The target was the RNA polymerase sigma-70 ECF-like HTH domain-containing protein of a Verrucomicrobiota bacterium, possibly represented by just one of its domains. The binding site was largely helical, combining acidic and hydrophobic side chains with an exposed arginine. The binder was a nanobody (VHH) of 118 residues, numbered sequentially along the chain rather than by an antibody scheme.

Target sequence: MINYAVARHRLKRGGSDPLRLTLEFYDSRKIDVTALDQALQALETLDARQARIVELRFFAGLTVEETAELLEISPATVKRDWTVAKIWLRRELSAN

Starting nanobody: QVQLQESGGGLVQAGGSLRLSCAASGSTSGIRFMGWYRQAPGKEREFVAAIADNGFTLYADSVKGRFTISRDNAKNTVYLQMNSLKPEDTAVYYCAVLQNIGGIRKYWGQGTQVTVSS

Modelled complex:
């Protein structure tokens, strides 16, 4: 509650709304759009499934279960791949 | 850029039906996902239904069995057939497109009001 009162994280309190997915370590206002695009293109080259999960979870706002259904993999695999992709993106965006 | 034009909203009694359409124009290559989101007053925008570039259709649990999404590829148009409408379906419905052509972009239509009276 307190963080939303300062108006820089108000949307974090959207609860379980799948359309409000945000990388916890990166406020969308802080991410260079060009750097994110380049990092996601690099991720797609390294692991197309992880890149697709980022598209679906972050940009399309799908739940873990919805993403799993579309990709025909388990929800557990989606969660694991999402965690790995988030760590990779954090490192990639920090290195630039 | 992609431009989206929704139509088909309106006022309907509970139990009734509406059909929404969304036509995409402009630079439409690289579309990965076309679909519908909705936002009720005082609530956050939520996913409703979509069709992906591989043809797979996906629905939010709250609309499964009542809503059907389809696409006319020749017209770059997606349709949402909404049956058995409930007052809880009242919202502004937005068409959205997720495009990836050397970068990921999301585009929104202007929205169309759907009002379901009890």
């Amino acid at each position: 509650m307190i963080n939303y009162a300062v108006a820089r994280h108000r949307l974090k309190r959207g609860g379980s709304d799948p359309l409000r997915l945000t990388l916890e370590f990166y406020d969308s206002r802080k991410i260079d759009v060009t750097a994110l695009d380049q990092a996601l293109q690099a991720l797609e080259t390294l692991d197309a499934r992880q890149a697709r999960i980022v598209e679906l979870r972050f940009f399309a706002g799908l739940t873990v279960e919805e993403t799993a259904e579309l990709l025909e993999i388990s929800p557990a695999t989606v969660k694991r791949d999402w965690t790995v992709a988030k760590i990779w993106l954090r490192r990639e965006l920090s290195a630039n | 850029q992609v431009q989206l034009q929704e139509s088909g909203g309106g006022l309907v009694q509970a139990g009734g039906s509406l059909r929404l359409s969304c036509a995409a124009s402009g630079s439409t290559s690289g579309i990965r996902f076309m679909g519908w989101y909705r936002q009720a007053p005082g609530k956050e925008r939520e996913f409703v239904a979509a069709i992906a570039d591989n043809g797979f259709t996906l629905y939010a649990d709250s609309v499964k069995g009542r809503f059907t999404i389809s696409r006319d590829n020749a017209k770059n148009t997606v349709y949402l057939q909404m049956n058995s409408l409930k007052p809880e379906d009242t919202a502004v419905y937005y068409c959205a497109v997720l495009q990836n052509i050397g970068g990921i972009r999301k585009y929104w239509g202007q929205g169309t009001q759907v009002t379901v009276s009890s």

All structures were predicted by computation, and every outcome reflects an assessment of the modelled interface, not a measurement. Each mutation was made in the nanobody and compared with the incumbent, the best design up to that point.

Round 1 tested Leu58→Thr in CDR2, where the leucine packed against the target's Leu62, Glu66 and Glu69. Predicted binding rose sharply, and the variant became the incumbent. Thr58 packed against Glu66 and Leu70 and hydrogen-bonded to Glu69, suggesting that a small hydroxyl-bearing side chain suited this partly acidic surface. The pose also shifted: nanobody Phe33 reached Leu70 and Asn54 bonded to its backbone, while Leu98 and Lys106 stopped packing on the target's Phe59. The gain could therefore not be assigned to one bond.

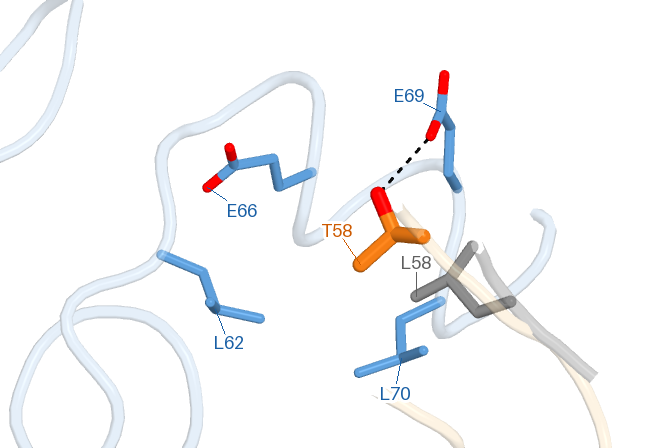
Leu58→Thr beside target Leu62, Glu66, Glu69 and Leu70, with the old side chain gray, the new one orange and target residues blue. The close-ups each come from a single predicted structure, whose polar contacts are dashed; the text goes by what most predictions agree on, which may be fewer bonds.

Round 2 introduced Lys106→Tyr in CDR3, replacing a residue that hydrogen-bonded to the backbone of target Phe59. The mutation was predicted to destabilize the complex severely and was discarded. No reliable binding arrangement emerged, so new contacts could not be read. A rigid aromatic ring may have been unable to reach the backbone as the flexible lysine did.

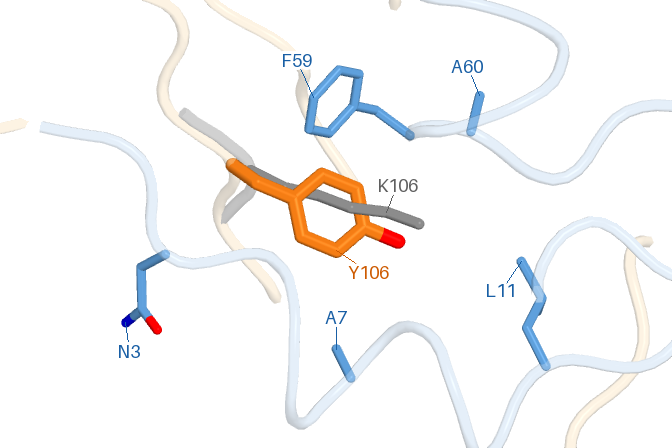
Lys106→Tyr, overlaid on the incumbent's pose, near target Phe59 and Ala60.

In round 3, Leu98→Ser altered a CDR3 residue that packed against target Glu55. Taken on its own, it appeared strongly to disfavor binding in the model, and Leu98 was retained. The variant's placement on the target was uncertain. Serine has little nonpolar surface and may have left a gap that leucine had filled.

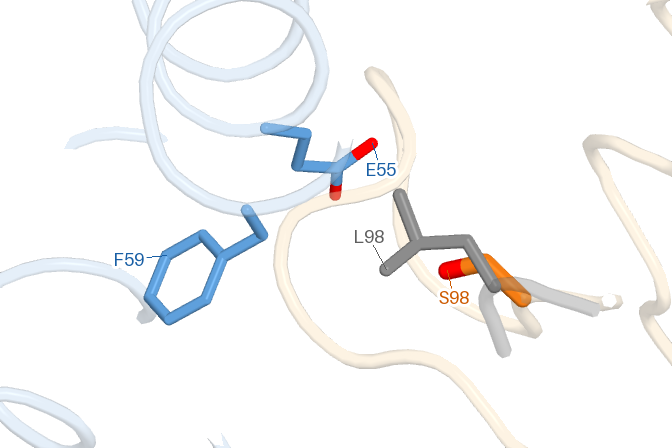
Leu98→Ser, overlaid on the incumbent's pose, with target Glu55 and Phe59.

Round 4 changed the same Glu55-contacting residue with Leu98→Tyr. The modelled complex was likely much looser than the incumbent's, which stayed in place. Tyr98 packed against both Glu55 and Phe59, but nanobody Phe33 lost contact with the target's Leu62 and Leu70. Together with the serine result, this suggested a space suited to a medium-sized aliphatic residue, where extra bulk disturbed neighboring packing.

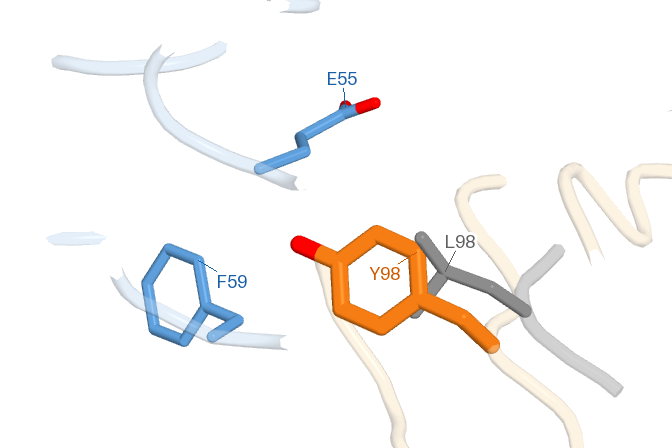
Leu98→Tyr with target Glu55 and Phe59.

Round 5 examined Asn100→Ser in CDR3, where the asparagine hydrogen-bonded to target Glu55. The mutation was classed as reducing predicted affinity and was not kept. The pose moved, Ser100 bonded to Glu66 instead, and nanobody Phe33 lost its packing on Leu62. The shorter side chain possibly could not reach an acidic partner from the earlier position.

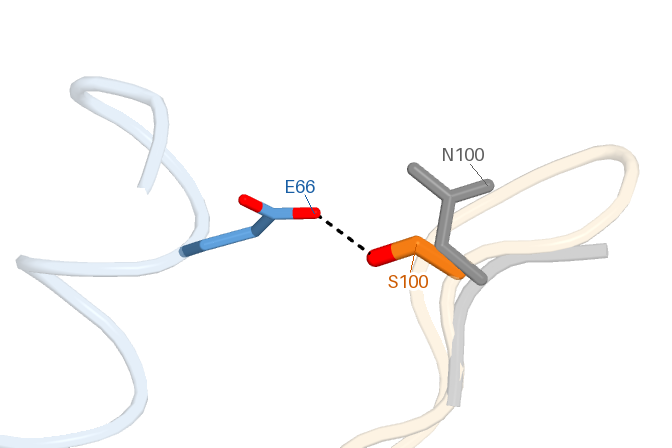
Asn100→Ser with target Glu66, the earlier binder overlaid on the new pose.

Round 6 tried Phe56→Met at a CDR2 position that packed against the target's Leu70 and Glu72. Binding improved, according to the model, and Met56 joined Thr58 in the incumbent. The methionine touched the same residues, so the contacts did not explain the gain. A flexible chain may simply have fitted this helix end better than a rigid ring.

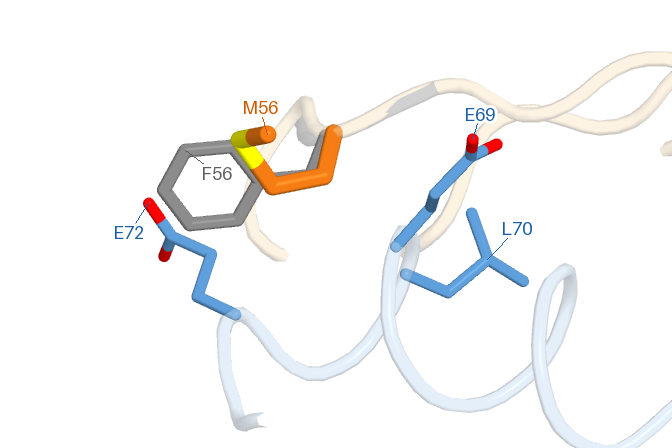
Phe56→Met with target Glu69, Leu70 and Glu72.

Round 7 made Arg32→Leu in CDR1. The arginine formed salt bridges with the target's Glu44 and Glu55 and packed against its Arg52, despite their like charges. The computed outcome was a greatly destabilized complex, and the mutation was rejected. Leu32 still packed against Arg52 but could form no salt bridges. Pairing with the glutamates was apparently worth far more than relief from the nearby positive charge.

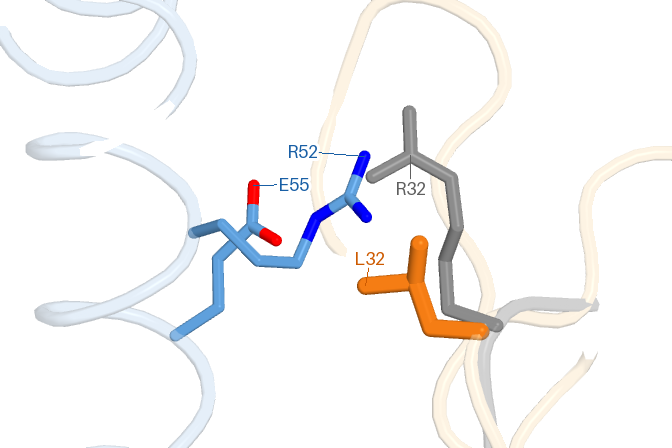
Arg32→Leu with target Arg52 and Glu55, the earlier binder overlaid on the new pose.

In round 8, Gly102→Gln added a side chain to a CDR3 residue whose backbone hydrogen-bonded to target Gln41. The change appeared neutral for predicted binding, and the glycine stayed. Gln102 only grazed Asp37 and Gln41, without the backbone bond. This suggested a peripheral position that contributed little in either form.

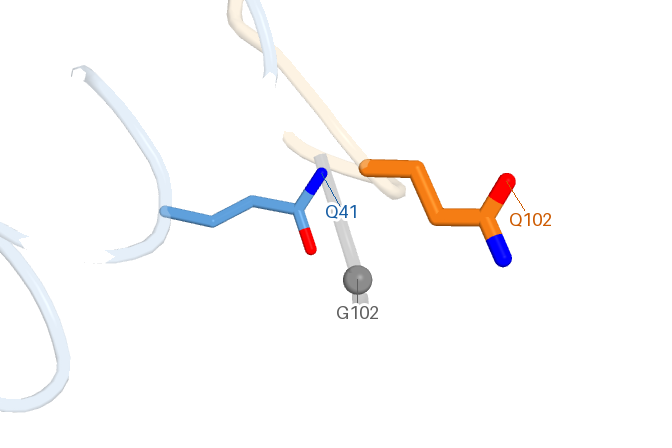
Gly102→Gln with target Gln41.

Round 9 tested Lys106→Asp, reversing the charge of the residue bonded to the backbone of target Phe59. The predicted complex was likely far weaker than the incumbent's, so Lys106 was kept. As with tyrosine, the model settled on no dependable pose. Both results were consistent with a need for a long, flexible hydrogen-bond donor, although length and charge were not separated.

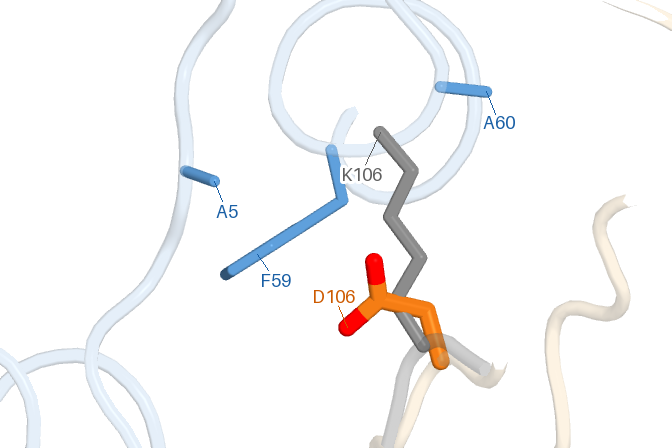
Lys106→Asp, overlaid on the incumbent's pose, near target Ala5, Phe59 and Ala60.

Round 10 introduced Asn54→Asp in CDR2, where the asparagine hydrogen-bonded to the backbone of target Leu70. It was classed as sharply lowering predicted affinity and was set aside. Asp54 made no consistent contact, and nanobody Phe33 lost its packing on Leu70, although Arg32 gained a backbone hydrogen bond with the target's Arg52. Aspartate lacks the donor group of asparagine, which probably mattered while this design used the bond to Leu70.

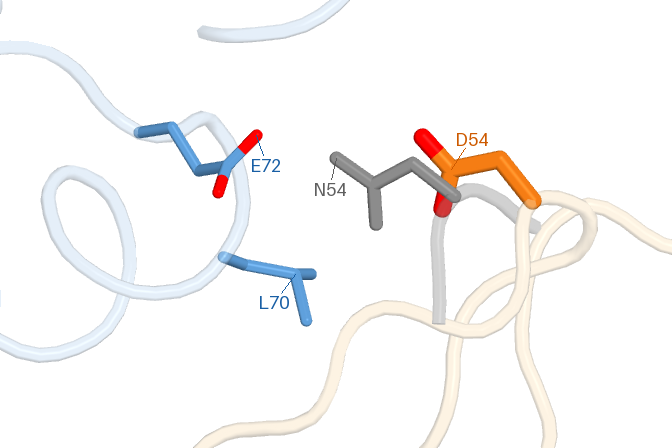
Asn54→Asp with target Leu70 and Glu72.

Round 11 tried Ile104→His in CDR3. The isoleucine packed against the target's Leu40, Glu55 and Phe59, and its backbone hydrogen-bonded to Asp37. Modelled binding held steady, leaving the incumbent unchanged. His104 preserved all of these contacts, suggesting that a ring could cover the same surface. Elsewhere, nanobody Leu98 gained packing on Ala60, while Phe33 left Leu62 and the hydrogen bonds from Asn100 to Glu55 and from Gly102 to Gln41 disappeared.

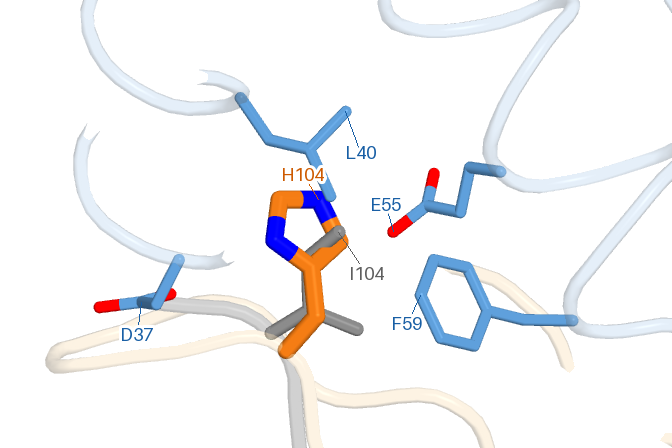
Ile104→His with target Asp37, Leu40, Glu55 and Phe59.

In round 12, Thr58→Lys replaced the CDR2 residue that packed against the target's Glu66, Glu69 and Leu70 and hydrogen-bonded to Glu69. The mutation was predicted to destabilize the complex heavily, and Thr58 remained. The variant could not be placed with confidence. Although a positive charge might seem to complement the glutamates, lysine was plausibly too long for this closely packed position.

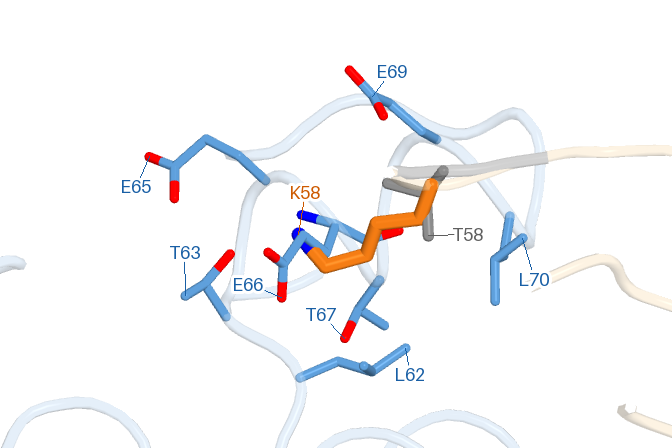
Thr58→Lys, overlaid on the incumbent's pose, near target Leu62, Glu66, Glu69 and Leu70.

Round 13 examined Ala52→Val in CDR2, where the alanine packed against target Leu70. By itself, the mutation appeared to favor binding in the model, and it was carried forward with Met56 and Thr58. Val52 also packed against Leu70, probably filling the space more completely. Other contacts rearranged: nanobody Arg32 gained a backbone hydrogen bond with the target's Arg52, and Leu98 reached Ala60. Meanwhile, Phe33 left Leu62 and Leu70, and Asn54 lost its bond to the Leu70 backbone.

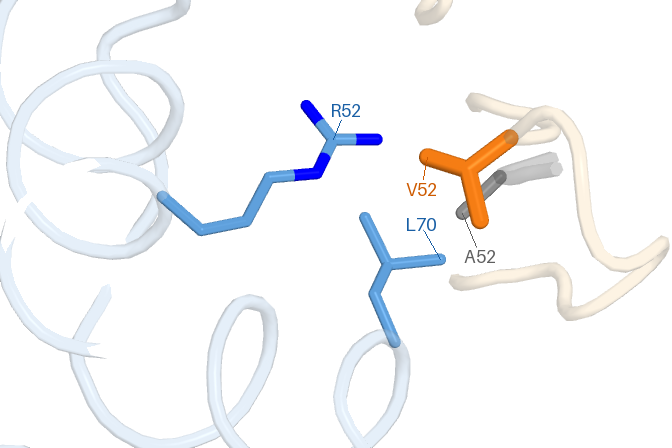
Ala52→Val with target Arg52 and Leu70.

Round 14 made the reversion Thr58→Leu, at a position still packed against the target's Glu66, Glu69 and Leu70 and hydrogen-bonded to Glu69. The computed complex was likely looser than the incumbent's, and the threonine was retained. Leu58 added packing on Leu62 but could not make the hydrogen bond. Nanobody Met56 also lost contact with Leu70, and Asn100 lost a bond to Glu44. As in round 1, a compact polar residue seemed more useful here than additional hydrophobic bulk.

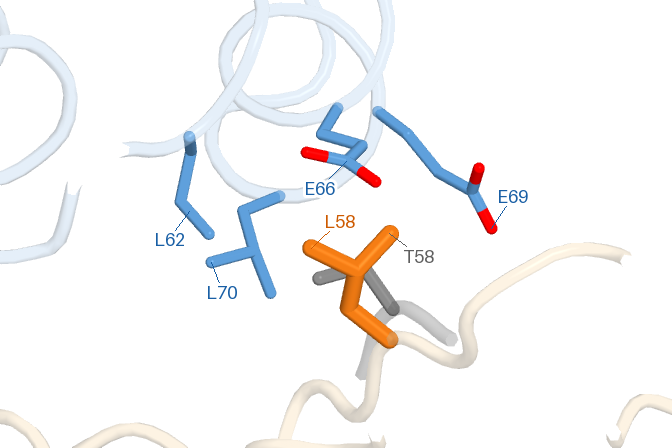
Thr58→Leu with target Leu62, Glu66, Glu69 and Leu70.

Round 15 repeated Asn54→Asp in the current incumbent, whose asparagine only brushed the target's Leu70 and Glu72. It was classed as neutral for predicted affinity and was not adopted. Asp54 lay near the like-charged Glu72, and nanobody Phe33 regained packing on Leu62. The contrast with round 10 probably arose because the bond to Leu70 had already gone with the arrival of Val52, leaving little to lose.

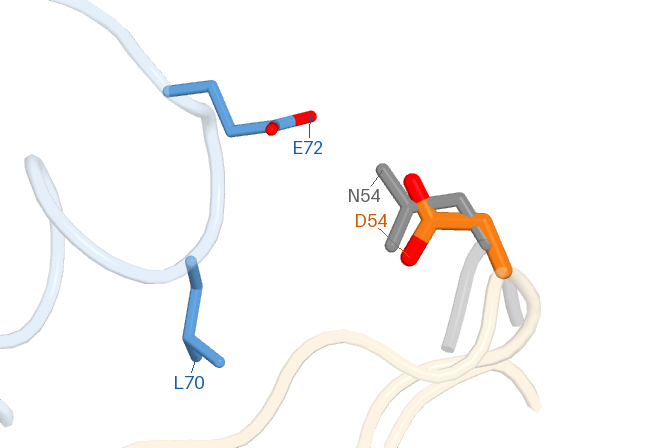
Asn54→Asp in the Val52 design, with target Leu70 and Glu72.

Round 16 tried Gly102→Arg at the CDR3 position whose backbone hydrogen-bonded to target Gln41. Binding stayed about level, according to the model, and the incumbent was kept. Arg102 packed against Gln41 in place of the backbone bond and formed no salt bridge. Like the glutamine result, this pointed to an edge position with room for long side chains but little use for them.

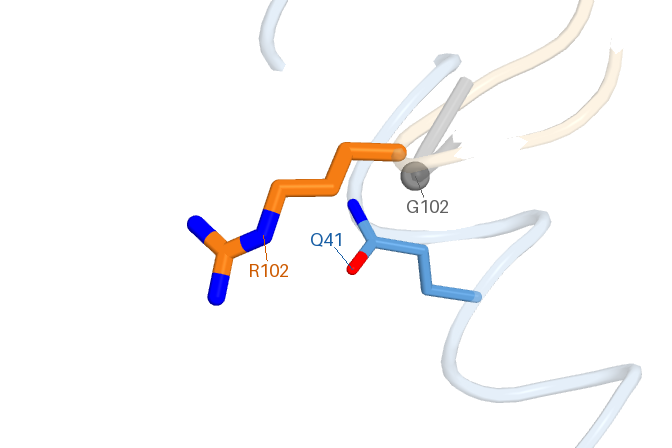
Gly102→Arg with target Gln41.

Round 17 introduced Met56→Lys in CDR2, where the methionine packed against the target's Leu70 and Glu72. The predicted stability of the complex was essentially unchanged, so Met56 stayed. Lys56 kept that packing and added a salt bridge with Glu72, while nanobody Phe33 regained contact with Leu62. A flexible, unbranched chain seemed to be what suited this position, and the ion pair may have only repaid the cost of removing water from the charges.

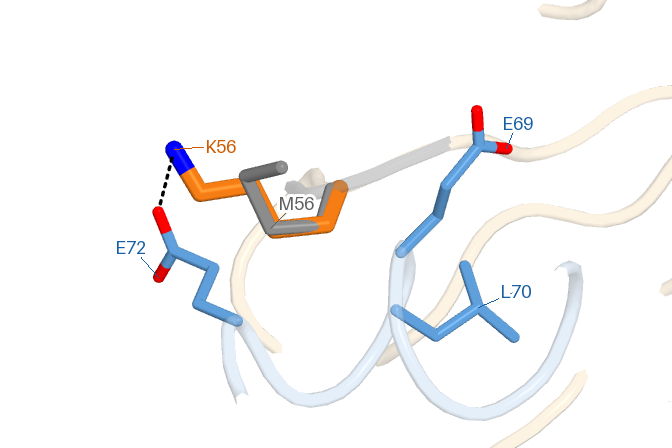
Met56→Lys with target Glu69, Leu70 and Glu72.

The best design overall was the incumbent from round 13, carrying Ala52→Val + Phe56→Met + Leu58→Thr, all in CDR2. It was predicted to bind far better than the starting nanobody, and its interface was modelled with confidence.

Final nanobody: QVQLQESGGGLVQAGGSLRLSCAASGSTSGIRFMGWYRQAPGKEREFVAAIVDNGMTTYADSVKGRFTISRDNAKNTVYLQMNSLKPEDTAVYYCAVLQNIGGIRKYWGQGTQVTVSS

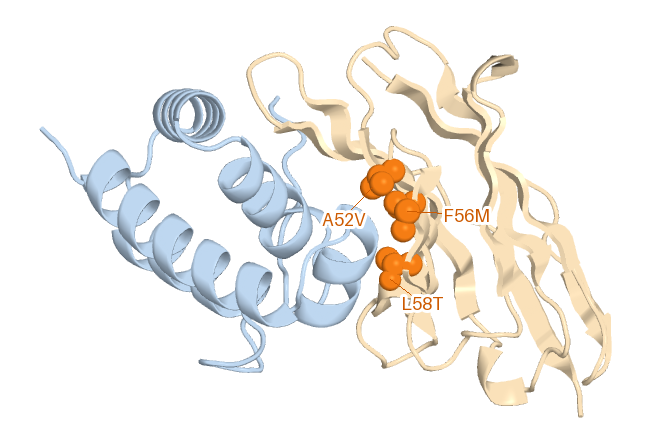
The final complex, with the target pale blue, the nanobody pale orange and the side chains that differ from the start shown as orange spheres.

Overall, the predictions favored a binder that paired with the target's charges while fitting closely against its hydrophobic patches. Nanobody Arg32 supplied a long, positive side chain for the target's Glu44 and Glu55, and Asn100, bonded to Glu44 in the final model, was preferred to serine. Around the target's Phe59, the models favored a medium-sized aliphatic residue at nanobody position 98 and a lysine at 106 to reach the backbone. Nanobody Phe33, Tyr37, Phe47 and Asp53 also contributed contacts, the last a salt bridge with the target's Arg52, but were never varied.

Against the target's Glu66, Glu69, Leu70 and Glu72, the predictions favored a small branched hydrophobe at nanobody position 52, a flexible methionine or lysine at 56, and a compact hydrogen-bonding threonine at 58. Position 102 tolerated glutamine and arginine, and position 104 tolerated histidine, without predicted gain. The changes to avoid, according to the models, were removing the charge at 32, making 98 small and polar or bulky and aromatic, placing tyrosine or aspartate at 106, and using leucine or lysine at 58. Aspartate at 54 was disfavored where the asparagine bonded to the target's backbone, and tolerated once that bond was absent.